Designing a nanobody against a CheB-type methylesterase domain

How does a binder grip a surface where large hydrophobic side chains lie beside glycines and alanines, with few charges to pair with? That is the problem posed by this largely helical site on the CheB-type methylesterase domain of protein-glutamate methylesterase/protein-glutamine glutaminase 1.

Target sequence: PLRSGAPRQSLVAIGSSAGGPAALEVLLKGLPKDFAAAIVLVQHVDQVFAAGMAEWLSSASGLEVRLAREGEPPQSGKVLLAGTNHHIRLLKNGTLAYTAEPVNEIYRPSIDVFFESVASFWNGDAVGVLLTGMGRDGAQGLKLMRDQGYLTIAQDQNSSAVYGMPKAAAAIGAASEIRPLDKIAPRLLEIFAK

Starting nanobody (VHH): QVQLQESGGGLVQPGGSLRLSCAASGTISSFLFAGWYRQAPGKERELVASIFGDGSTNYAESVEGRFTISRDNVKNTLYLQMNSLKPEDTAMYYCRDVLYGSWGQGTQVTVSS

The two are predicted to dock like this:
């Protein structure tokens, strides 16, 4: 096994759309305050709702949930929500940025854009999670994460408010695991056990 | 899923008032995150008012002080009180339940002399 002088950071990248806020509440409530991985959420939502949603999720879960700031890295102990109508991307230097490109994406922020950036530039352990939503955004990005060797989880049909995005992910082999919503947080705890 | 139906639109003179309603049916909606949008012909749909689970609200600058969003959780209904209406407020108005991603069919508001 590889021995490194610096600890690797861990990241959970989560995408959601229709039914997503309720699903995120369930998932985040299942995580302890000292959860070992950084979390970044990309929810299809108009930016005017993003700050209130972060506050609501923070209050409901007891975790620190806030909008991602330009130039900040994902950090253990924090849950960062994409906060603008631009795409959020991970950069090669490990920080998050908002970009207008690609301008032709239907969804802003796009889950595929973020997941692709994680697959391309994350230098640690990561898990991709794709939750309830209409359409297929996130499925291809999750596939890219899986192809890089990251564990990927899609929400199952029975627990999805809208079984579109996770269905698309399952159909293209993007998900390593398909789980009911209430089993995703326990699985993340197993993966990132101290 | 959740079906939404807007009502209360119509023709009104400048300076007048209207109250829009959005009734939810099907799966019970909480309107935990909800908003009113409007779309004038040839323009993109824009958010004019939003409401959150804690009761806090947000308004577009163009309607601040004139419009009030509210909800009635017993009747499962979202409201938009529109006062001091201007010709610029002419548009099709839509409600949305952001938690479930649902849209209504729209109700026309026309502000004209």
């Amino acid at each position: 096994p590889l021995r490194s002088g610096a600890p690797r950071q861990s990241l959970v990248a989560i995408g959601s759309s229709a039914g997503g806020p309720a699903a995120l509440e369930v998932l985040l409530k299942g995580l302890p305050k000292d959860f070992a991985a950084a979390i970044v959420l990309v929810q299809h939502v108009d930016q005017v709702f993003a700050a209130g949603m972060a506050e609501w999720l923070s209050s409901a879960s007891g975790l620190e949930v806030r909008l991602a700031r330009e130039g900040e890295p994902p950090q253990s102990g924090k849950v960062l929500l994409a906060g603008t109508n631009h795409h959020i991307r991970l950069l090669k230097n490990g920080t998050l940025a908002y970009t207008a490109e690609p301008v032709n994406e239907i969804y802003r922020p796009s889950i595929d854009v973020f997941f692709e950036s994680v697959a391309s530039f994350w230098n640690g352990d990561a898990v991709g999670v794709l939750l309830t939503g209409m359409g297929r955004d996130g499925a291809q990005g999750l596939k890219l994460m899986r192809d890089q060797g990251y564990l990927t989880i899609a929400q199952d049909q029975n627990s999805s408010a809208v079984y579109g995005m996770p269905k698309a992910a399952a159909a293209i082999g993007a998900a390593s695991e398909i789980r009911p919503l209430d089993k995703i947080a326990p699985r993340l705890l197993e993966i990132f056990a101290k | 899923q959740v079906q939404l139906q807007e009502s209360g639109g119509g023709l009104v003179q400048p300076g007048g008032s209207l109250r829009l309603s959005c009734a939810a049916s099907g799966t019970i909606s909480s309107f935990l995150f909800a908003g009113w949008y409007r779309q004038a012909p040839g323009k993109e749909r824009e958010l004019v008012a939003s409401i959150f689970g804690d009761g806090s609200t947000n308004y577009a600058e163009s309607v601040e002080g004139r419009f009030t969003i509210s909800r009635d959780n017993v009747k499962n209904t979202l409201y938009l009180q529109m006062n001091s209406l201007k010709p610029e407020d002419t548009a099709m108005y839509y409600c949305r339940d952001v938690l479930y991603g649902s849209w209504g069919q729209g109700t026309q508001v026309t502000v004209s002399s």

All structures and outcomes here are computed, so each verdict rests on a modelled interface and not on an assay. Numbering is sequential along each chain, without an antibody scheme. Each mutant is made from, and compared with, the best design so far, called the parent sequence.

1. Give a verdict on Leu99Gln in CDR3: is predicted binding tighter, looser or the same? Result: About the same. Leucine rests against target Pro21 and Ala22. Glutamine touches Gly19 and Pro21 and hydrogen-bonds to the backbone of Gly19 and Ala22. Binder Tyr100 gains contact with target Ala18 and Gly19, but binder Phe33 loses target Phe49, so gains and losses may cancel. Leucine stays.

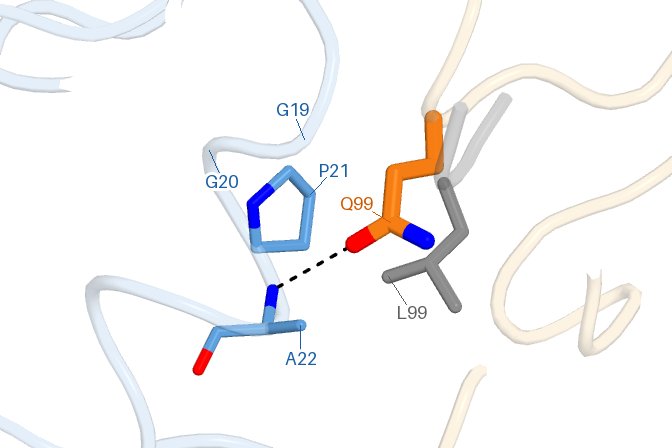
Leu99Gln, with the old side chain gray, the new one orange, and target Gly19, Gly20, Pro21 and Ala22 blue. In every panel, a dashed line is a polar contact in that particular model; the description keeps to bonds found in a majority of the models.

2. Assume Phe52Tyr is introduced in CDR2. Is binding predicted to drop? Result: Yes, it is predicted to drop sharply. Phenylalanine lies against target Phe49, whereas the mutant cannot be placed reliably on the target. The added hydroxyl may lack room or a hydrogen-bond partner. The parent sequence stands.

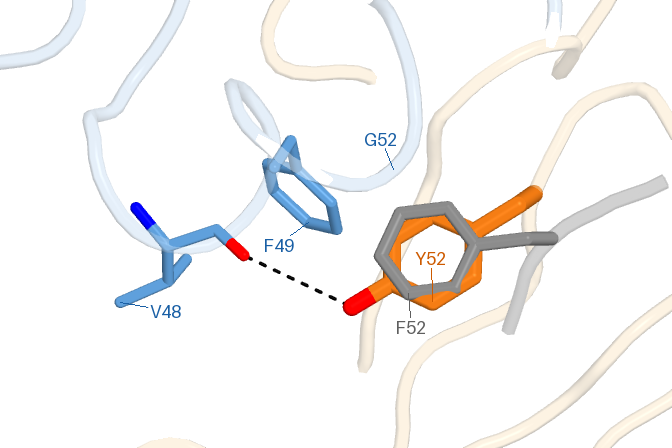
Phe52Tyr beside target Val48, Phe49 and Gly52.

3. Does Leu99Ile give better predicted affinity than the parent sequence has? Result: Yes, better predicted affinity. Isoleucine keeps target Ala22, trades Pro21 for Trp56, and forms a backbone-to-backbone hydrogen bond with Ala22. Branching closer to the main chain may help it span these two parts of the site. Ile99 is carried forward.

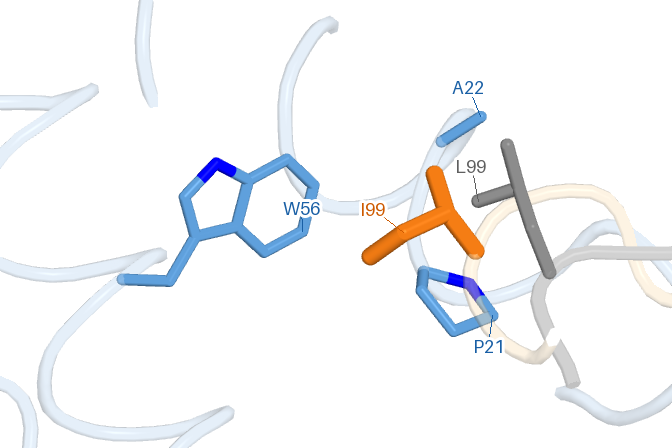
Leu99Ile with target Pro21, Ala22 and Trp56.

4. Might the CDR2 mutant Gly53His be expected to bind more poorly? Result: No; it is expected to bind better. Glycine has no lasting contact, while histidine reaches target Gly52 and Trp56. This new packing plausibly outweighs two losses: the hydrogen bond from binder Tyr37 to target Asp46, and the packing of binder Ile99 against target Ala22. His53 is kept.

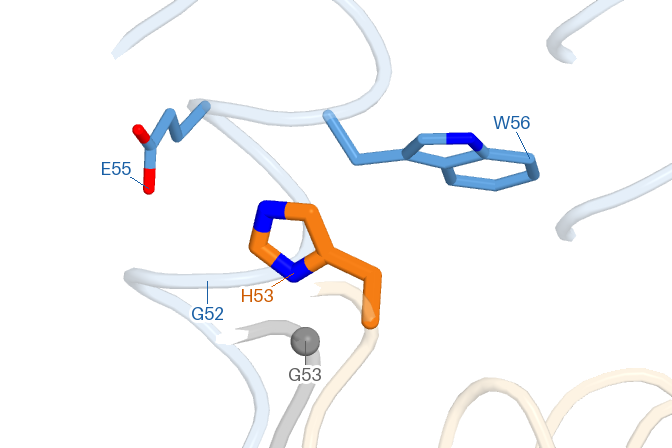
Gly53His near target Gly52, Glu55 and Trp56.

5. What is the expected binding outcome of Ala34Val in CDR1? Result: Likely much impaired relative to the parent sequence. Alanine only grazes target Phe49, and the mutant yields no dependable complex. So faint a contact does not explain the loss, though valine may crowd the nanobody's own structure. Alanine stays.

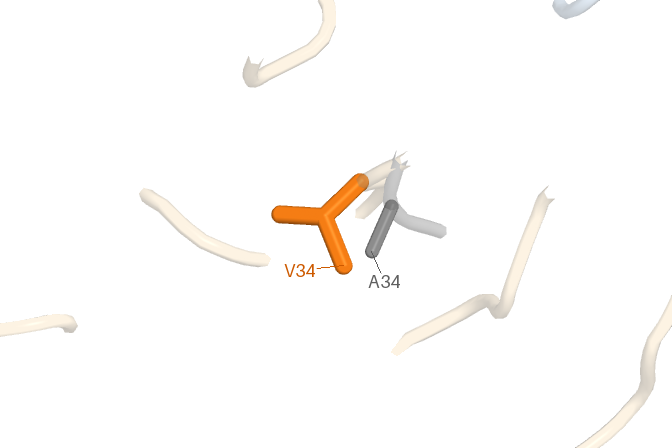
Ala34Val, with no target residue close enough to draw.

6. Give a verdict on Phe33Pro in CDR1: is modelled binding tighter, looser or the same? Result: Far looser. Phenylalanine nestles among target Phe49, Gly52, Met53 and Trp56, a nonpolar patch suited to an aromatic ring. With proline, no convincing binding arrangement emerges, probably because the ring is gone and perhaps because the backbone is constrained. The mutation is dropped.

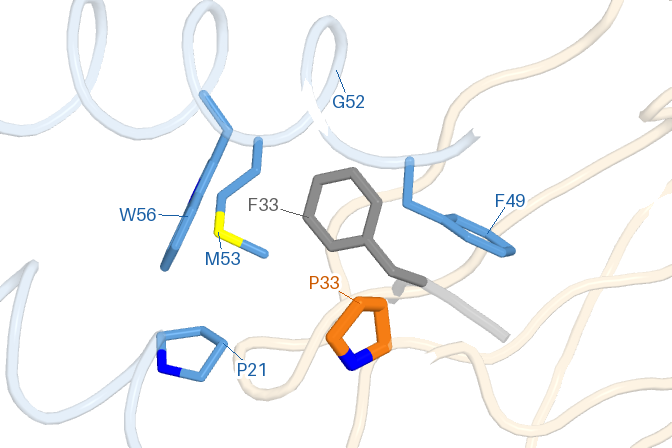
Phe33Pro with target Pro21, Phe49, Gly52, Met53 and Trp56.

7. Assume Phe33Trp is introduced. Is binding predicted to fall? Result: Yes, it is predicted to fall steeply. Although tryptophan is aromatic, the mutant finds no reliable placement. The space that phenylalanine fills between target Phe49 and Trp56 may be too tight for an indole. Phe33 stays.

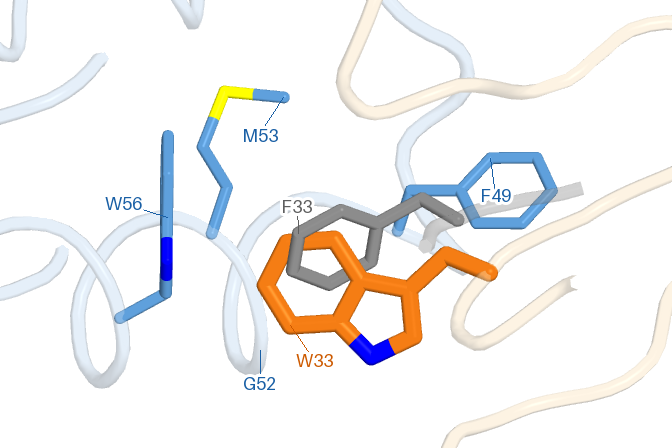
Phe33Trp among target Phe49, Gly52, Met53 and Trp56.

8. Does Phe52Asn improve on the predicted affinity of the parent sequence? Result: Yes, predicted affinity is better. Phenylalanine presses on target Val48 and Phe49, which asparagine merely brushes, and binder Ile99 regains its packing against target Ala22. Given the tyrosine result, less bulk here may let the rest of the interface settle. Asn52 is carried forward.

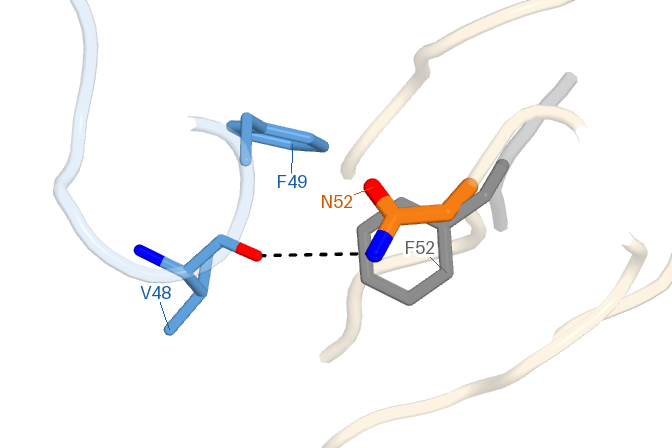
Phe52Asn beside target Val48 and Phe49.

9. Might the Phe33Ser mutant be expected to bind more poorly? Result: Yes, far poorer binding is expected. The modelled complex becomes uncertain. A small polar side chain presumably cannot cover target Phe49, Gly52, Met53 and Trp56 as the phenyl ring does. The parent sequence is unchanged.

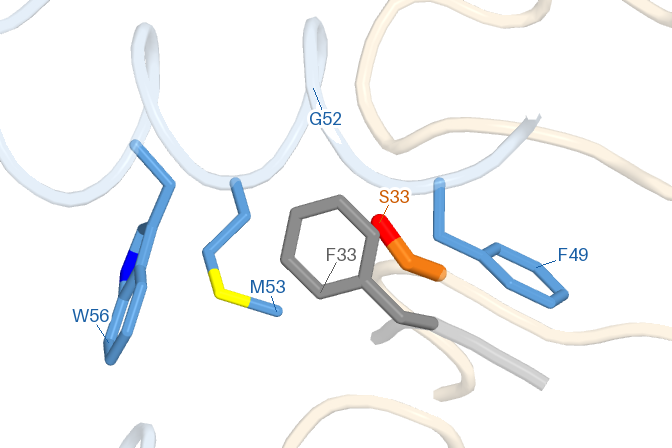
Phe33Ser with target Phe49, Gly52, Met53 and Trp56.

10. What binding outcome is expected for His53Ser? Result: Likely comparable to the parent sequence. Histidine touches target Gly52, Glu55 and Trp56, whereas serine makes no persistent contact, and binder Leu32 also loses Trp56. However, binder Asp54 no longer lies close to target Glu55, so reduced repulsion between these negative charges may offset the lost packing. Histidine stays.

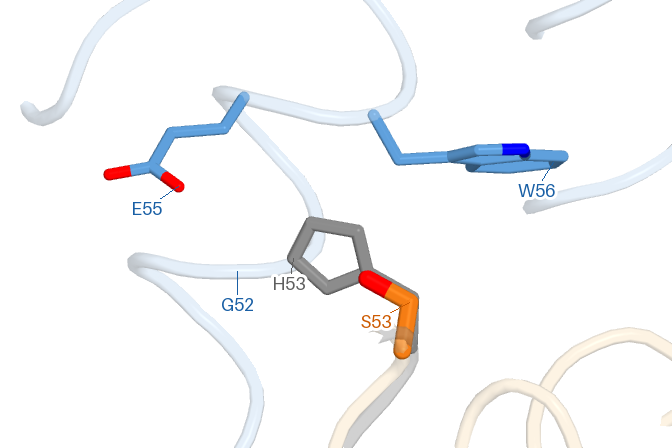
His53Ser near target Gly52, Glu55 and Trp56.

11. Give a verdict on Phe33Asn: is predicted binding tighter, looser or the same? Result: Much looser. The ring's fit against target Phe49, Gly52, Met53 and Trp56 gives way to an unreliable complex. A polar amide seems a poor substitute on this hydrophobic patch. Phenylalanine is retained.

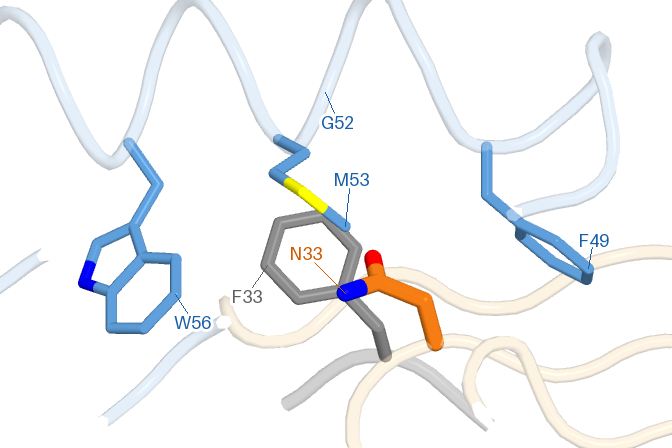
Phe33Asn among target Phe49, Gly52, Met53 and Trp56.

12. Assume Ile51Leu is introduced in CDR2. Is binding predicted to drop? Result: No, it is predicted to stay about level. Both isomers only skim target Phe49, so moving the branch probably changes little that the target meets. Isoleucine stays.

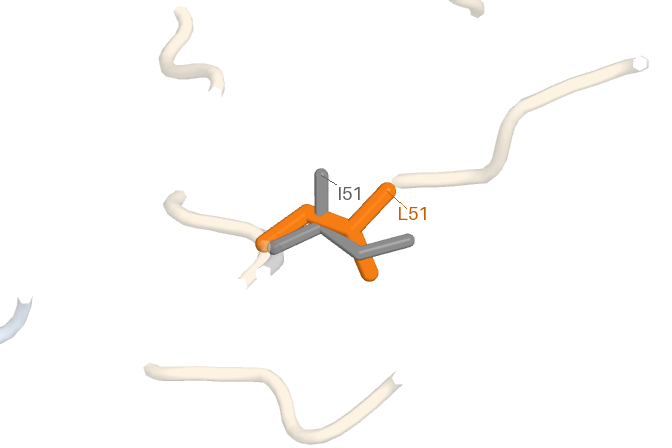
Ile51Leu, with no target residue near enough to show.

13. Does Tyr100Pro in CDR3 give better predicted affinity than the parent sequence has? Result: No, far poorer predicted affinity. Tyrosine leans on target Ala22, and its backbone hydrogen-bonds to that of Gly19. Proline instead meets target His44 and Val45 as the nanobody shifts. Binder Ile28, Val98 and Ile99 pick up target Ala161, Val45 and Ser17 respectively, and binder Asp54 leaves target Glu55, but binder His53 and Ile99 lose target Gly52 and Ala22. Proline's rigidity and missing backbone NH may unseat the loop. Tyr100 stays.

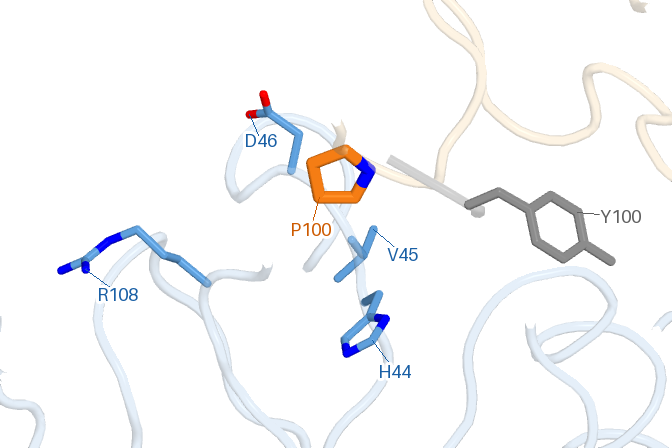
Tyr100Pro, with the old binder laid onto the new pose, beside target His44, Val45, Asp46 and Arg108.

14. Might the Ile99Ala mutant be expected to bind more poorly? Result: Yes, much poorer binding is expected. Isoleucine bridges target Ala22 and Trp56, while alanine scarcely reaches target Ser17, Ala18 and Pro21. Since glutamine does about as well as leucine here, lost size is a likelier cause than lost hydrophobicity alone. Ile99 is retained.

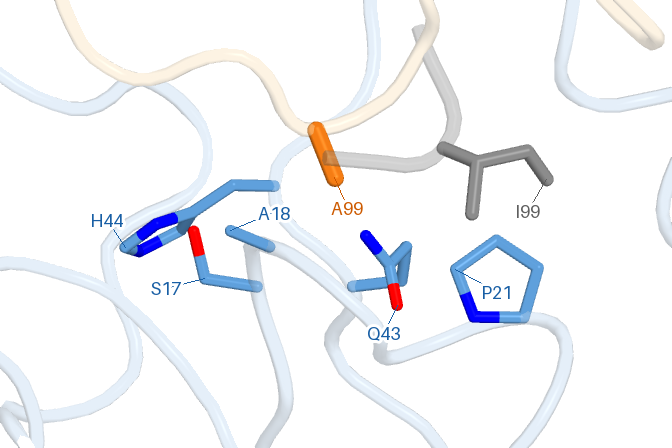
Ile99Ala with target Ser17, Ala18, Pro21, Gln43 and His44.

15. What is the expected binding outcome of His53Arg? Result: Likely improved relative to the parent sequence. Arginine keeps target Trp56 but gives up histidine's contacts with Gly52 and Glu55, and binder Asp54 is no longer near target Glu55. Binder Leu47 moves from target Val48 to Asp46, binder Asn58 takes up Val48, and binder Leu32 loses Trp56. No salt bridge appears. Arginine may instead combine the Trp56 packing seen with histidine and the charge relief seen with serine. Arg53 is carried forward.

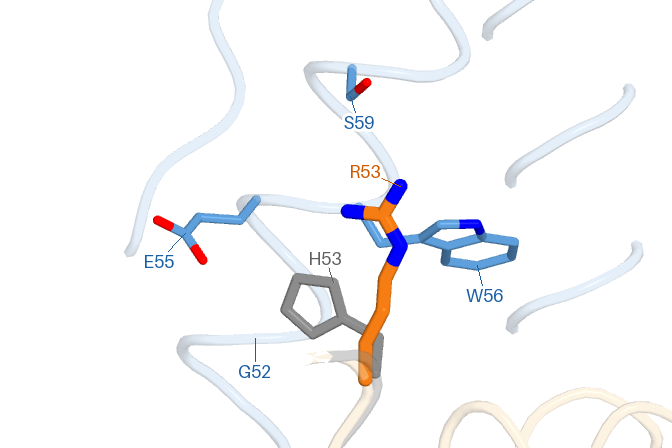
His53Arg near target Gly52, Glu55, Trp56 and Ser59.

16. Give a verdict on Ala34Trp: is computed binding tighter, looser or the same? Result: Far looser. Either side chain hardly meets target Phe49, and binder Leu32 even regains target Trp56, so the contacts do not explain the loss. As with valine, extra bulk may disturb the nanobody itself. Alanine stays.

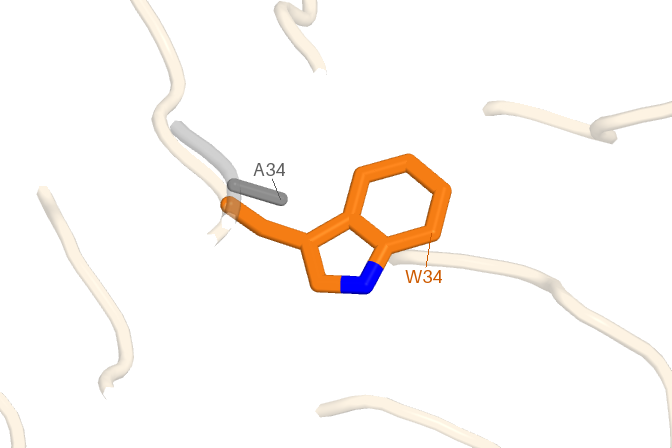
Ala34Trp, with no target residue close enough to draw.

The best design combines Phe52Asn, Gly53Arg and Leu99Ile. It is predicted to bind far better than the starting nanobody, and its interface is modelled with confidence.

Final sequence: QVQLQESGGGLVQPGGSLRLSCAASGTISSFLFAGWYRQAPGKERELVASINRDGSTNYAESVEGRFTISRDNVKNTLYLQMNSLKPEDTAMYYCRDVIYGSWGQGTQVTVSS

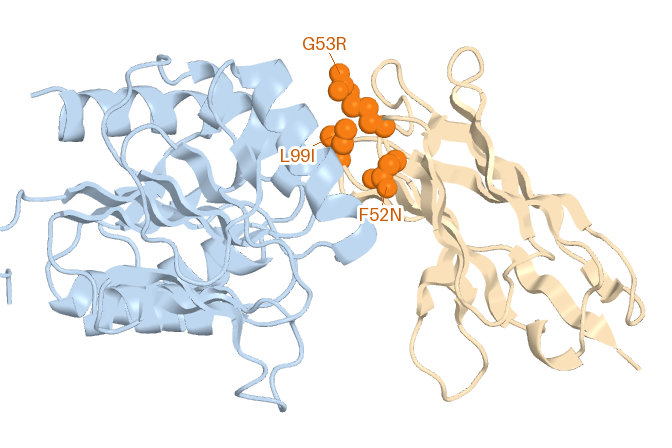
The whole final complex, with the target pale blue, the binder pale orange, and side chains that differ from the start as orange spheres.

What does this target want from a binder? The predictions favor phenylalanine at binder position 33, seated among target Phe49, Gly52, Met53 and Trp56. In CDR3 they favor a branched, hydrophobic Ile99, which in the final model touches target Pro21, Ala22 and Trp56 and hydrogen-bonds backbone to backbone with Ala22. Binder Tyr100 rests on that same alanine.

In CDR2 they favor a modest, polar Asn52, which ends up hydrogen-bonded to the backbone of target Val48, and a long Arg53 against target Trp56. Supporting contacts, untested by mutation, come from binder Ser50 and Val98 on target Phe49, binder Asn58 on target Val48, and binder Leu47 and a hydrogen-bonding Tyr37 at target Asp46.

The predictions disfavor smaller, polar or larger replacements for binder Phe33, added bulk at 34, tyrosine at 52, trimming 99 to alanine, and proline at 100. More tentatively, they favor keeping the binder's negative charge away from target Glu55.